Substitutions in a nanobody against a Hint domain-containing protein

Our target was a Hedgehog/Intein (Hint) domain-containing protein from Sphingomonadaceae.

Target sequence: MIGHHIIDIDGCLRATNHSSVSAEDILALGGLATRNLEVWLEIYGESWLLGPLDRVELDADTVAFFRTRAVTPVGFAFNRAERTTIALAA

Starting nanobody, numbered sequentially along its chain: QWQLVESGGGLVQAGGSLRLSCTASGFTFSDNIMGWYRQTAGNEREWVAAIRSGGSTSYADSVKGRFTISRDNAKNTVYLQMNSLKPEDTAVYYCAAGRRYRSIYILSSDRWGQGTPVTVSS

Predicted starting complex, target first:
Amino acid sequence: MIGHHIIDIDGCLRATNHSSVSAEDILALGGLATRNLEVWLEIYGESWLLGPLDRVELDADTVAFFRTRAVTPVGFAFNRAERTTIALAA
Amino acid sequence: QWQLVESGGGLVQAGGSLRLSCTASGFTFSDNIMGWYRQTAGNEREWVAAIRSGGSTSYADSVKGRFTISRDNAKNTVYLQMNSLKPEDTAVYYCAAGRRYRSIYILSSDRWGQGTPVTVSS
Repeated sequence: MIGHHIIDIDGCLRATNHSSVSAEDILALGGLATRNLEVWLEIYGESWLLGPLDRVELDADTVAFFRTRAVTPVGFAFNRAERTTIALAA
Repeated sequence: QWQLVESGGGLVQAGGSLRLSCTASGFTFSDNIMGWYRQTAGNEREWVAAIRSGGSTSYADSVKGRFTISRDNAKNTVYLQMNSLKPEDTAVYYCAAGRRYRSIYILSSDRWGQGTPVTVSS
């Protein structure tokens, strides 16, 4: 049941007993659950925007790094006709 | 190039069991993380379980102890054994595929099967 995983959220180390986390979980662990923020996973010089259903599987041997950013108010990439297509392109 | 085909859904009484299957085709199955999501009427899709290429598993709290995810890499198939089913497990169940990115696995919501409906009657 319990693994002890260390993650970095915006430069602050946090611990979780869960081996699988969503963006919502990251915001809660960072004390940001009431904020309108998007969550990025930072890996080896690349950044991955976590969609609301994405899961990151944590490794006991690796610290995963997360960064939060304000959600872009102008969602021109999110019009109804392009919603599923834009998620693949971004 | 991914195709994911779920099967095994149906009608079952509370306390019963079902086994869902998902067969993948396209790229190499054994290098991916696979998982199950479900969606109840009028609600957002929710994560249920994941299994890494090496066989390690993770579960949502609501199904832990009742559901078991497994995989057969030779058949490119992932399974969800659902025991002690409850009416609240009624949902359309979706198979999903993710990626391994170096040592990190990301179960992604950008590739789904068509879904297989499960109804648990009380």

Every structure and binding effect described here was predicted by computation, not measured.

The first step combined S58L, R99W, R102M and S109V in the binder. S58 and S109 had hydrogen-bonded to target E57 and D54 respectively, R102 had touched target Y44, and R99 had lacked a steady partner. The predicted effect on binding was unfavorable. No reliable pose emerged, perhaps because leucine and valine cannot supply the serines' side-chain hydrogen bonds. The starting design remained our template, the best version so far.

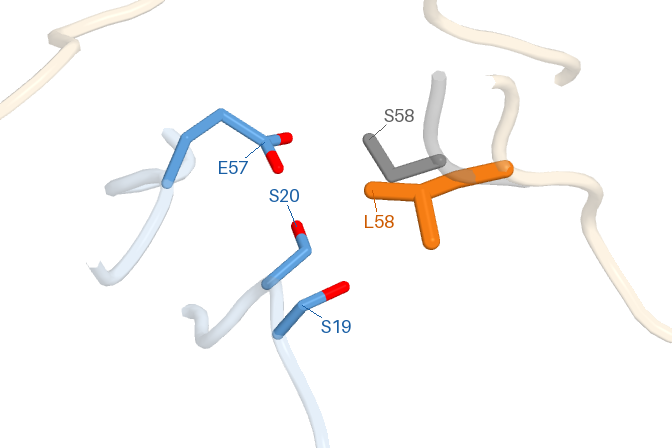
Binder S58L near target S19, S20 and E57, with the old side chain gray, the new one orange and target residues blue. Dashes in these pictures mark polar contacts in a single prediction; the discussion ignores those that don't recur across predictions.

Next came N32R in CDR1 and S56R in CDR2, where neither residue had consistently touched the target. The result was a predicted gain over the template. Binder R56 and R52 both formed salt bridges with target D59, while binder R32 found no partner. Charge pairing at that acidic loop probably helped, and both substitutions were carried forward.

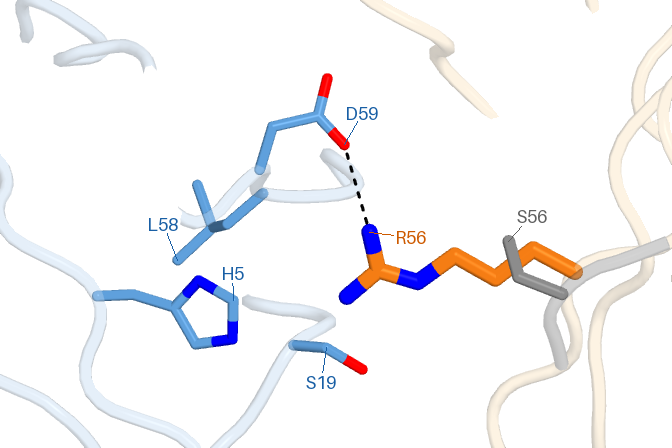
S56R near target L58 and D59.

Then came A50F, R102F, I106E and S108H. Binder R102 had rested against target I43 and Y44, and binder I106 against target L41 and W48; the other two had made only glancing contact. Together, these changes sharply decreased computed affinity. The pose was uncertain, but placing glutamate on a hydrophobic patch was a plausible cost.

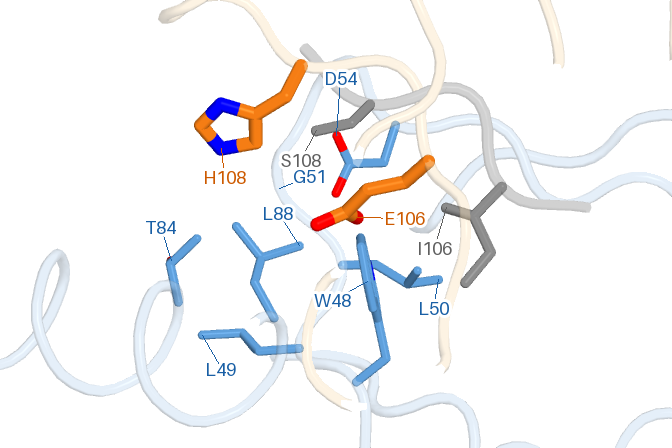
I106E and S108H overlaid on the template's pose, near target W48 and D54.

Y105K and D110L both lay in CDR3. Y105 had leaned on target E57, their backbones hydrogen-bonded, while D110 had grazed target L88. The pair strongly disfavored modelled binding and left no dependable pose. Lysine may have lacked the ring packing that supported this strand pairing.

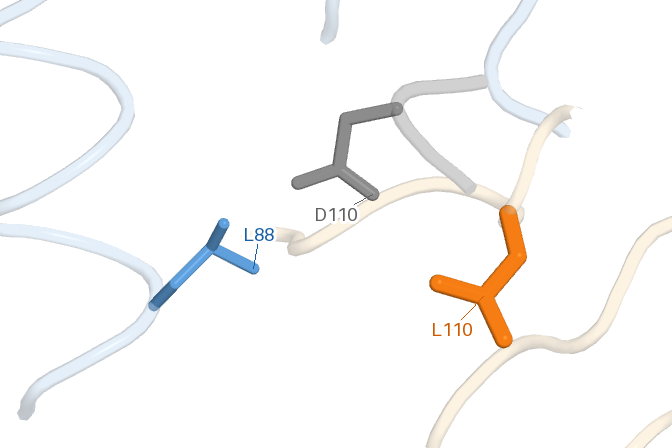
D110L overlaid on the template's pose, near target L88.

S58H and S109K replaced the serines bonded to target E57 and D54. Incorporating them was predicted to reduce affinity greatly. The complex was left unresolved, though bulkier side chains may have fitted poorly, even with lysine offering a complementary charge.

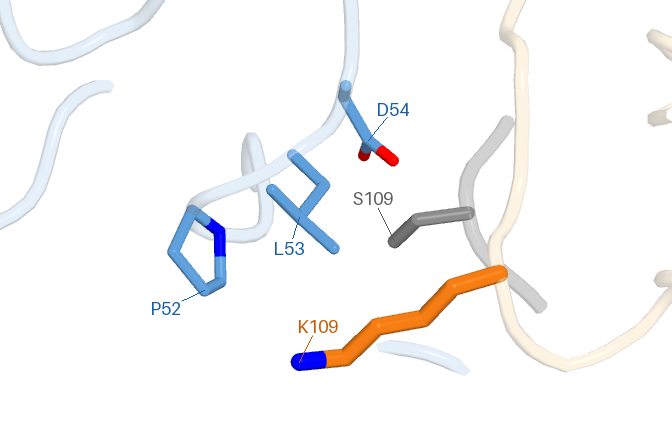
S109K overlaid on the template's pose, near target L53 and D54.

The following step joined R52K, Y101L, Y105V and S109R. On the target, the arginine had held L58 and D59, the tyrosines I43, E46 and E57, and the serine L53 and D54. The computed effect was strongly unfavorable. With no trustworthy pose and so many contacts disturbed, we could not single out a cause.

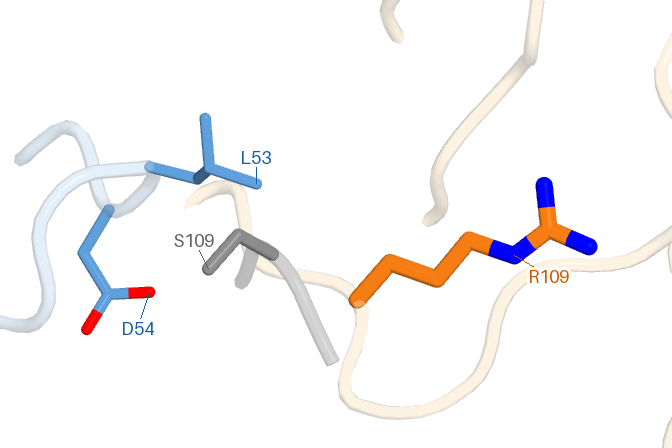
S109R near target L53 and D54.

Y101V and L107N altered a tyrosine touching target I43 and E46, and a leucine lying along target R55, backbone bonded to backbone. Predicted binding showed a large loss relative to the template. No convincing pose appeared; both substitutions removed nonpolar surface, which may have loosened CDR3's hold.

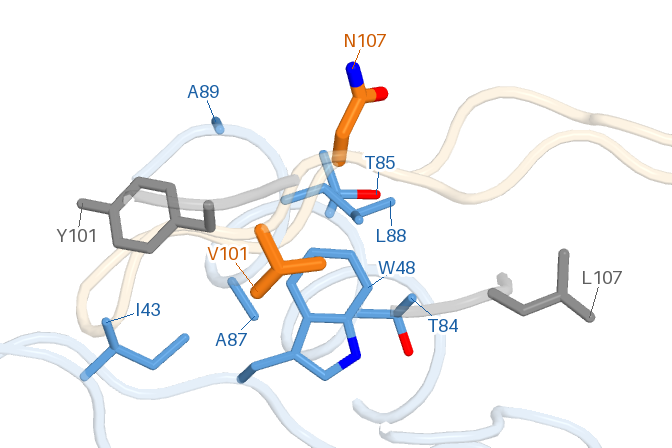
Y101V and L107N overlaid on the template's pose, near target I43 and W48.

R52A and R56H exchanged both arginines paired with target D59; binder R52 had also bonded to the backbone of target L58. Within CDR2, this change greatly decreased expected affinity. Although the pose was unsettled, the result fitted a need for positive charge beside that aspartate.

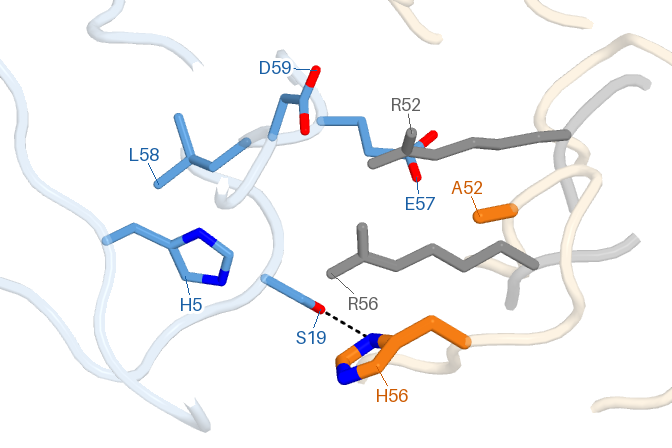
R52A and R56H near target E57, L58 and D59.

R99W, Y101I, S103Y and S108N took us back to CDR3. R99 had touched target W48, Y101 had engaged target I43 and E46, and the serines had skimmed target D59 and D54. The set favored predicted binding and became the template. On the target, the new tryptophan met R83 and A87, the isoleucine I43 and W48, and the tyrosine Y44 and T62, while the asparagine made little contact. Broader hydrophobic packing was the likely benefit.

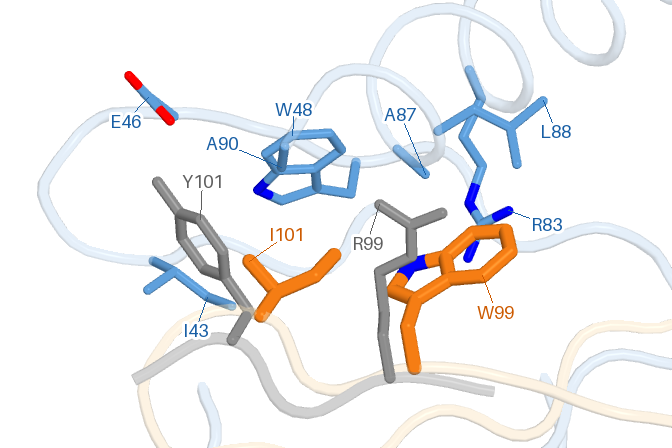
Y101I and R99W near target I43, W48, R83 and A87.

W99R and N108S then restored two original residues. W99 had lain against target R83 and A87, and N108 had brushed target D54 and R83. Incorporating the pair boosted modelled affinity, so both were kept. Binder R99 and S108 now contacted target I86 and A87 respectively, perhaps fitting that helix better. This also pointed to Y101I and S103Y, jointly, as the source of the previous gain.

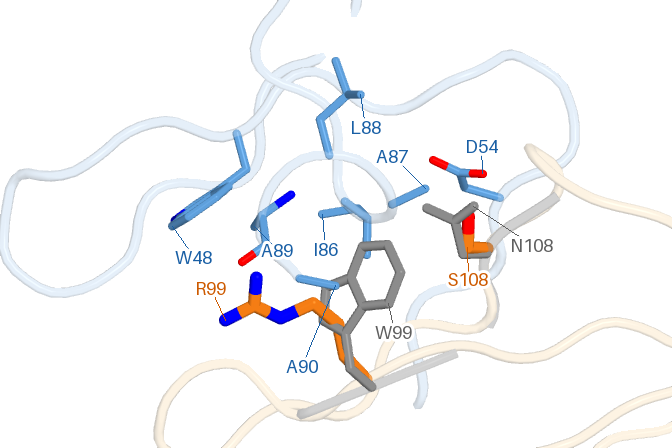
W99R and N108S near target I86 and A87.

A50N and S58Y flanked target E57, which the alanine had grazed and the serine had hydrogen-bonded. Their predicted effect was very unfavorable. Binder N50 bonded to that glutamate and binder Y58 lay against it, but binder R52 lost its bond to the backbone of target L58, and binder D61 its bond to target H18. The new contacts apparently failed to repay those losses.

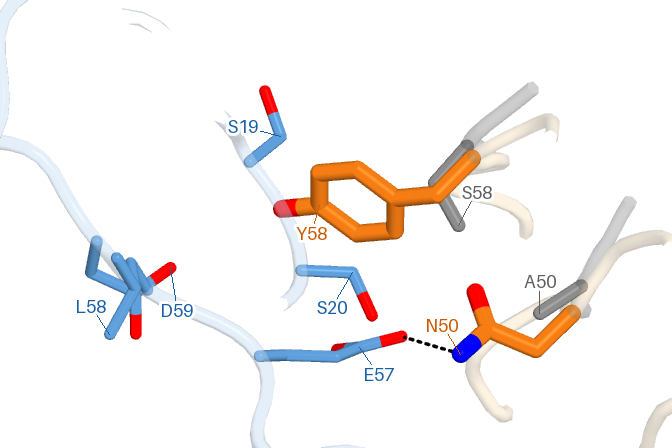
S58Y and A50N near target S19 and E57.

Y103G and S109Y came next. Y103 had covered target Y44 and T62, while S109 had bonded to target D54 through both backbone and side chain. The computed result was a large loss against the template. Glycine made no lasting contact, and binder Y109 kept only the packing on target L53. Losing either the ring or the hydrogen bonds could have been responsible.

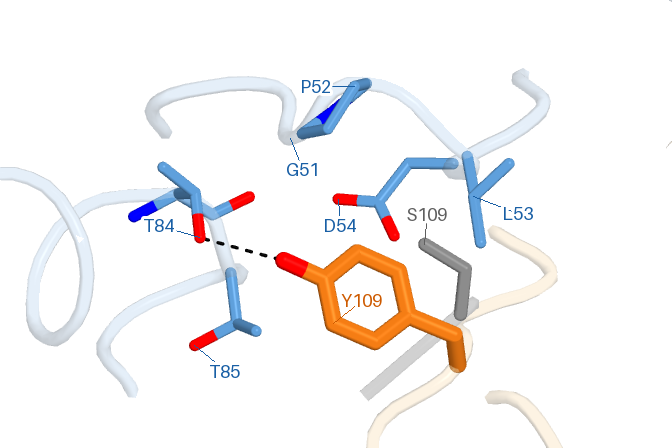
S109Y near target L53 and D54.

Y103G and S109Y then appeared with R52S and D110N, which replaced the arginine holding target L58 and D59 and the aspartate touching target A87. This combination steeply decreased predicted affinity. No credible pose remained, and the removal of a salt bridge may have compounded the earlier pair's cost.

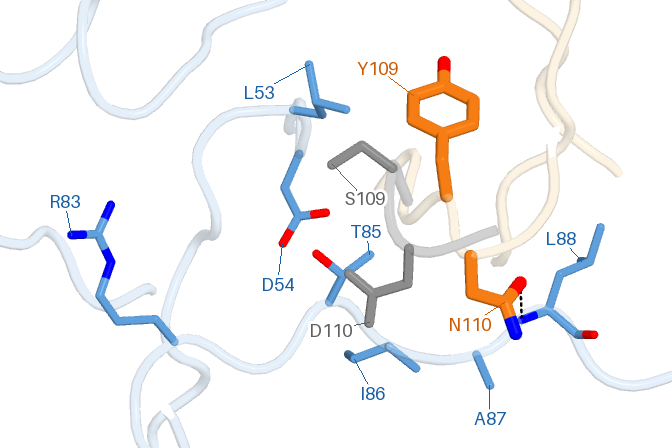
D110N and S109Y near target L53, D54 and A87.

Another step combined Y103G and S109Y with I106L and D110T. I106 had nestled against target L41 and I86, and D110 against target A87. These CDR3 substitutions heavily disfavored modelled binding. Binder L106 met target D54 instead, binder T110 had no steady partner, and binder Y109 again lacked the serine's bonds. Leaving the hydrophobic patch probably contributed.

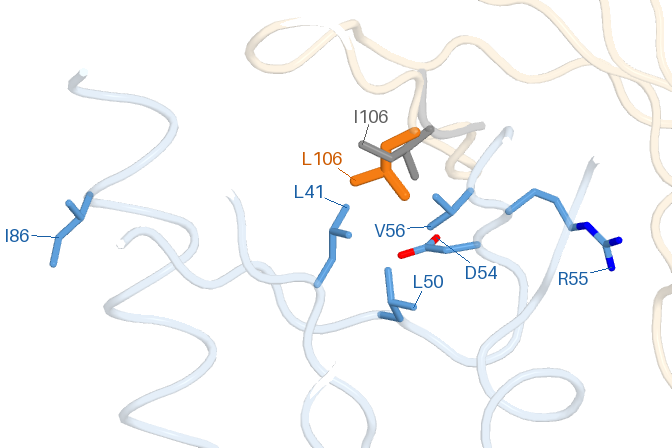
I106L near target L41, D54 and I86.

R102H and I106G changed the residues resting on target I43 and Y44, and on target L41 and I86. Incorporating them was expected to reduce affinity severely. The binder could not be placed reliably, but glycine plausibly left a cavity and a floppier loop.

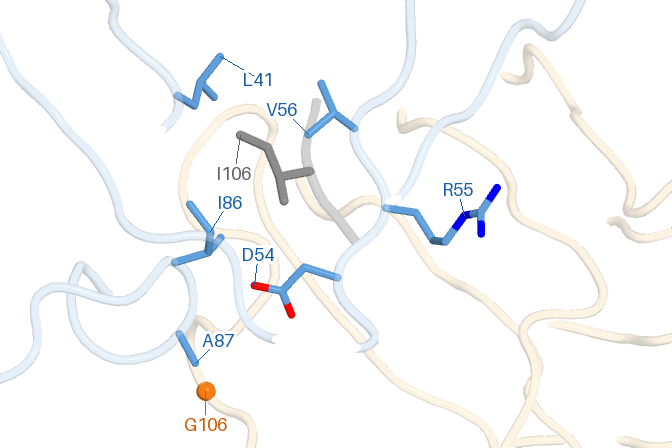
I106G overlaid on the template's pose, near target L41 and I86.

I33Y, in CDR1, came with R102F. The isoleucine had touched target E57, and the arginine target I43 and Y44. The modelled effect was markedly unfavorable. Both rings kept those contacts, and binder Y33 added a hydrogen bond to target S20. Yet both salt bridges to target D59 vanished, along with binder S58's hydrogen bond, suggesting that CDR2 had been displaced.

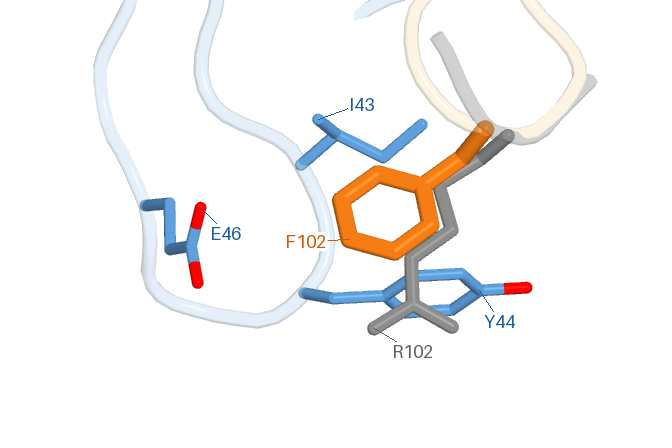
R102F near target I43, Y44 and E46.

R99L and L107Y replaced the partners of target I86 and R55. Predicted binding fell far below the template's. Without a well-defined pose, the contacts offered no explanation.

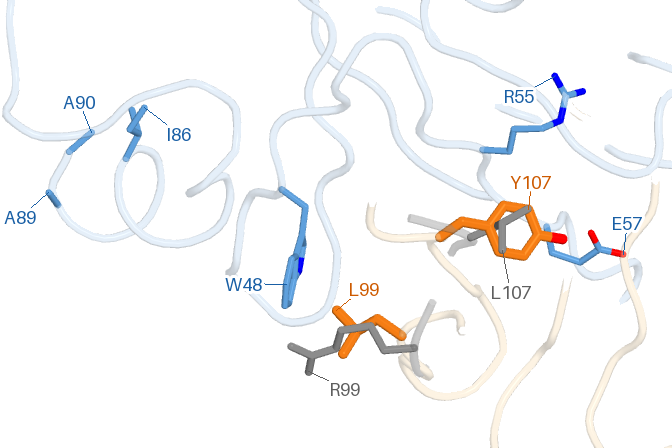
R99L and L107Y overlaid on the template's pose, near target R55 and I86.

I33Y, R52N, R99W and S108V changed residues that had touched, on the target, E57, the L58 and D59 pair, I86 and A87 respectively. Together they greatly decreased computed affinity. Binder Y33 and N52 gathered on target E57, binder W99 met target A87, and the valine made only faint contact. Losing the arginine's grip and the hydrogen bonds from binder S58 and D61 probably outweighed these contacts.

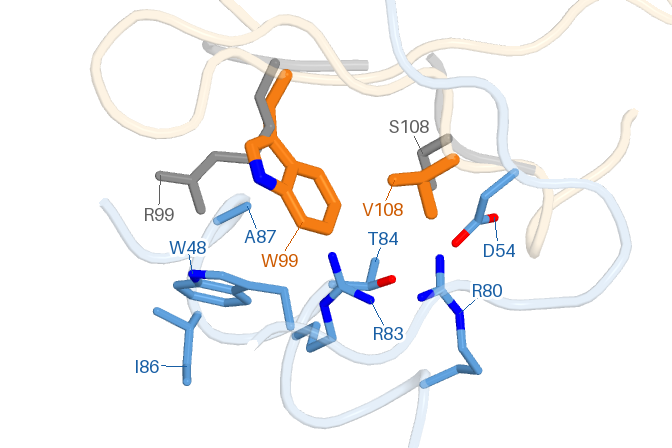
R99W and S108V near target D54, I86 and A87.

The best design overall was therefore the template from the tenth step, carrying N32R, S56R, Y101I and S103Y. It was predicted to bind far better than the start, with a confidently modelled interface.

Final sequence: QWQLVESGGGLVQAGGSLRLSCTASGFTFSDRIMGWYRQTAGNEREWVAAIRSGGRTSYADSVKGRFTISRDNAKNTVYLQMNSLKPEDTAVYYCAAGRRIRYIYILSSDRWGQGTPVTVSS

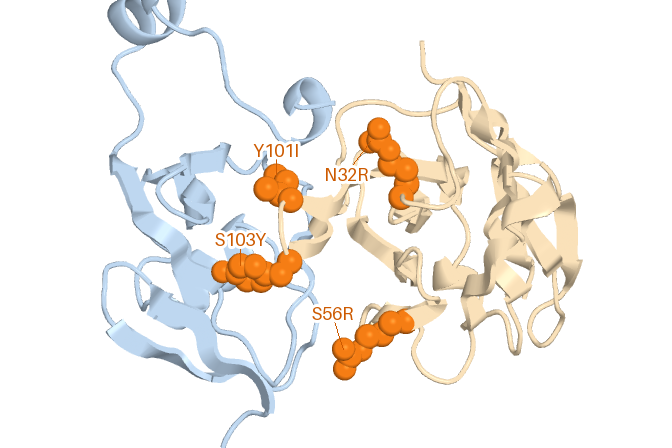
The final complex, with the target pale blue, the binder pale orange and side chains that differ from the start as orange spheres.

So what did this target want? The predictions favored a CDR3 paired along the target's strand, with binder Y105 and L107 bonding to the backbone of target E57 and R55. Beside that pairing, they favored hydrophobic or aromatic side chains at binder 101, 103, 104 and 106, covering target L41, I43, Y44, W48 and I86. The framework added aromatic packing, with binder Y37 and W112 on target L53 and binder W47 on target R55.

At the acidic sites, they favored arginines at binder 52 and 56 for target D59, but small serines at binder 58 and 109 for target E57 and D54. Because substitutions always came in groups, each preference remained an inference. The changes to avoid, by these predictions, were enlarging those serines, removing those arginines, crowding target E57, and giving up the isoleucine's hydrophobic packing at binder 106.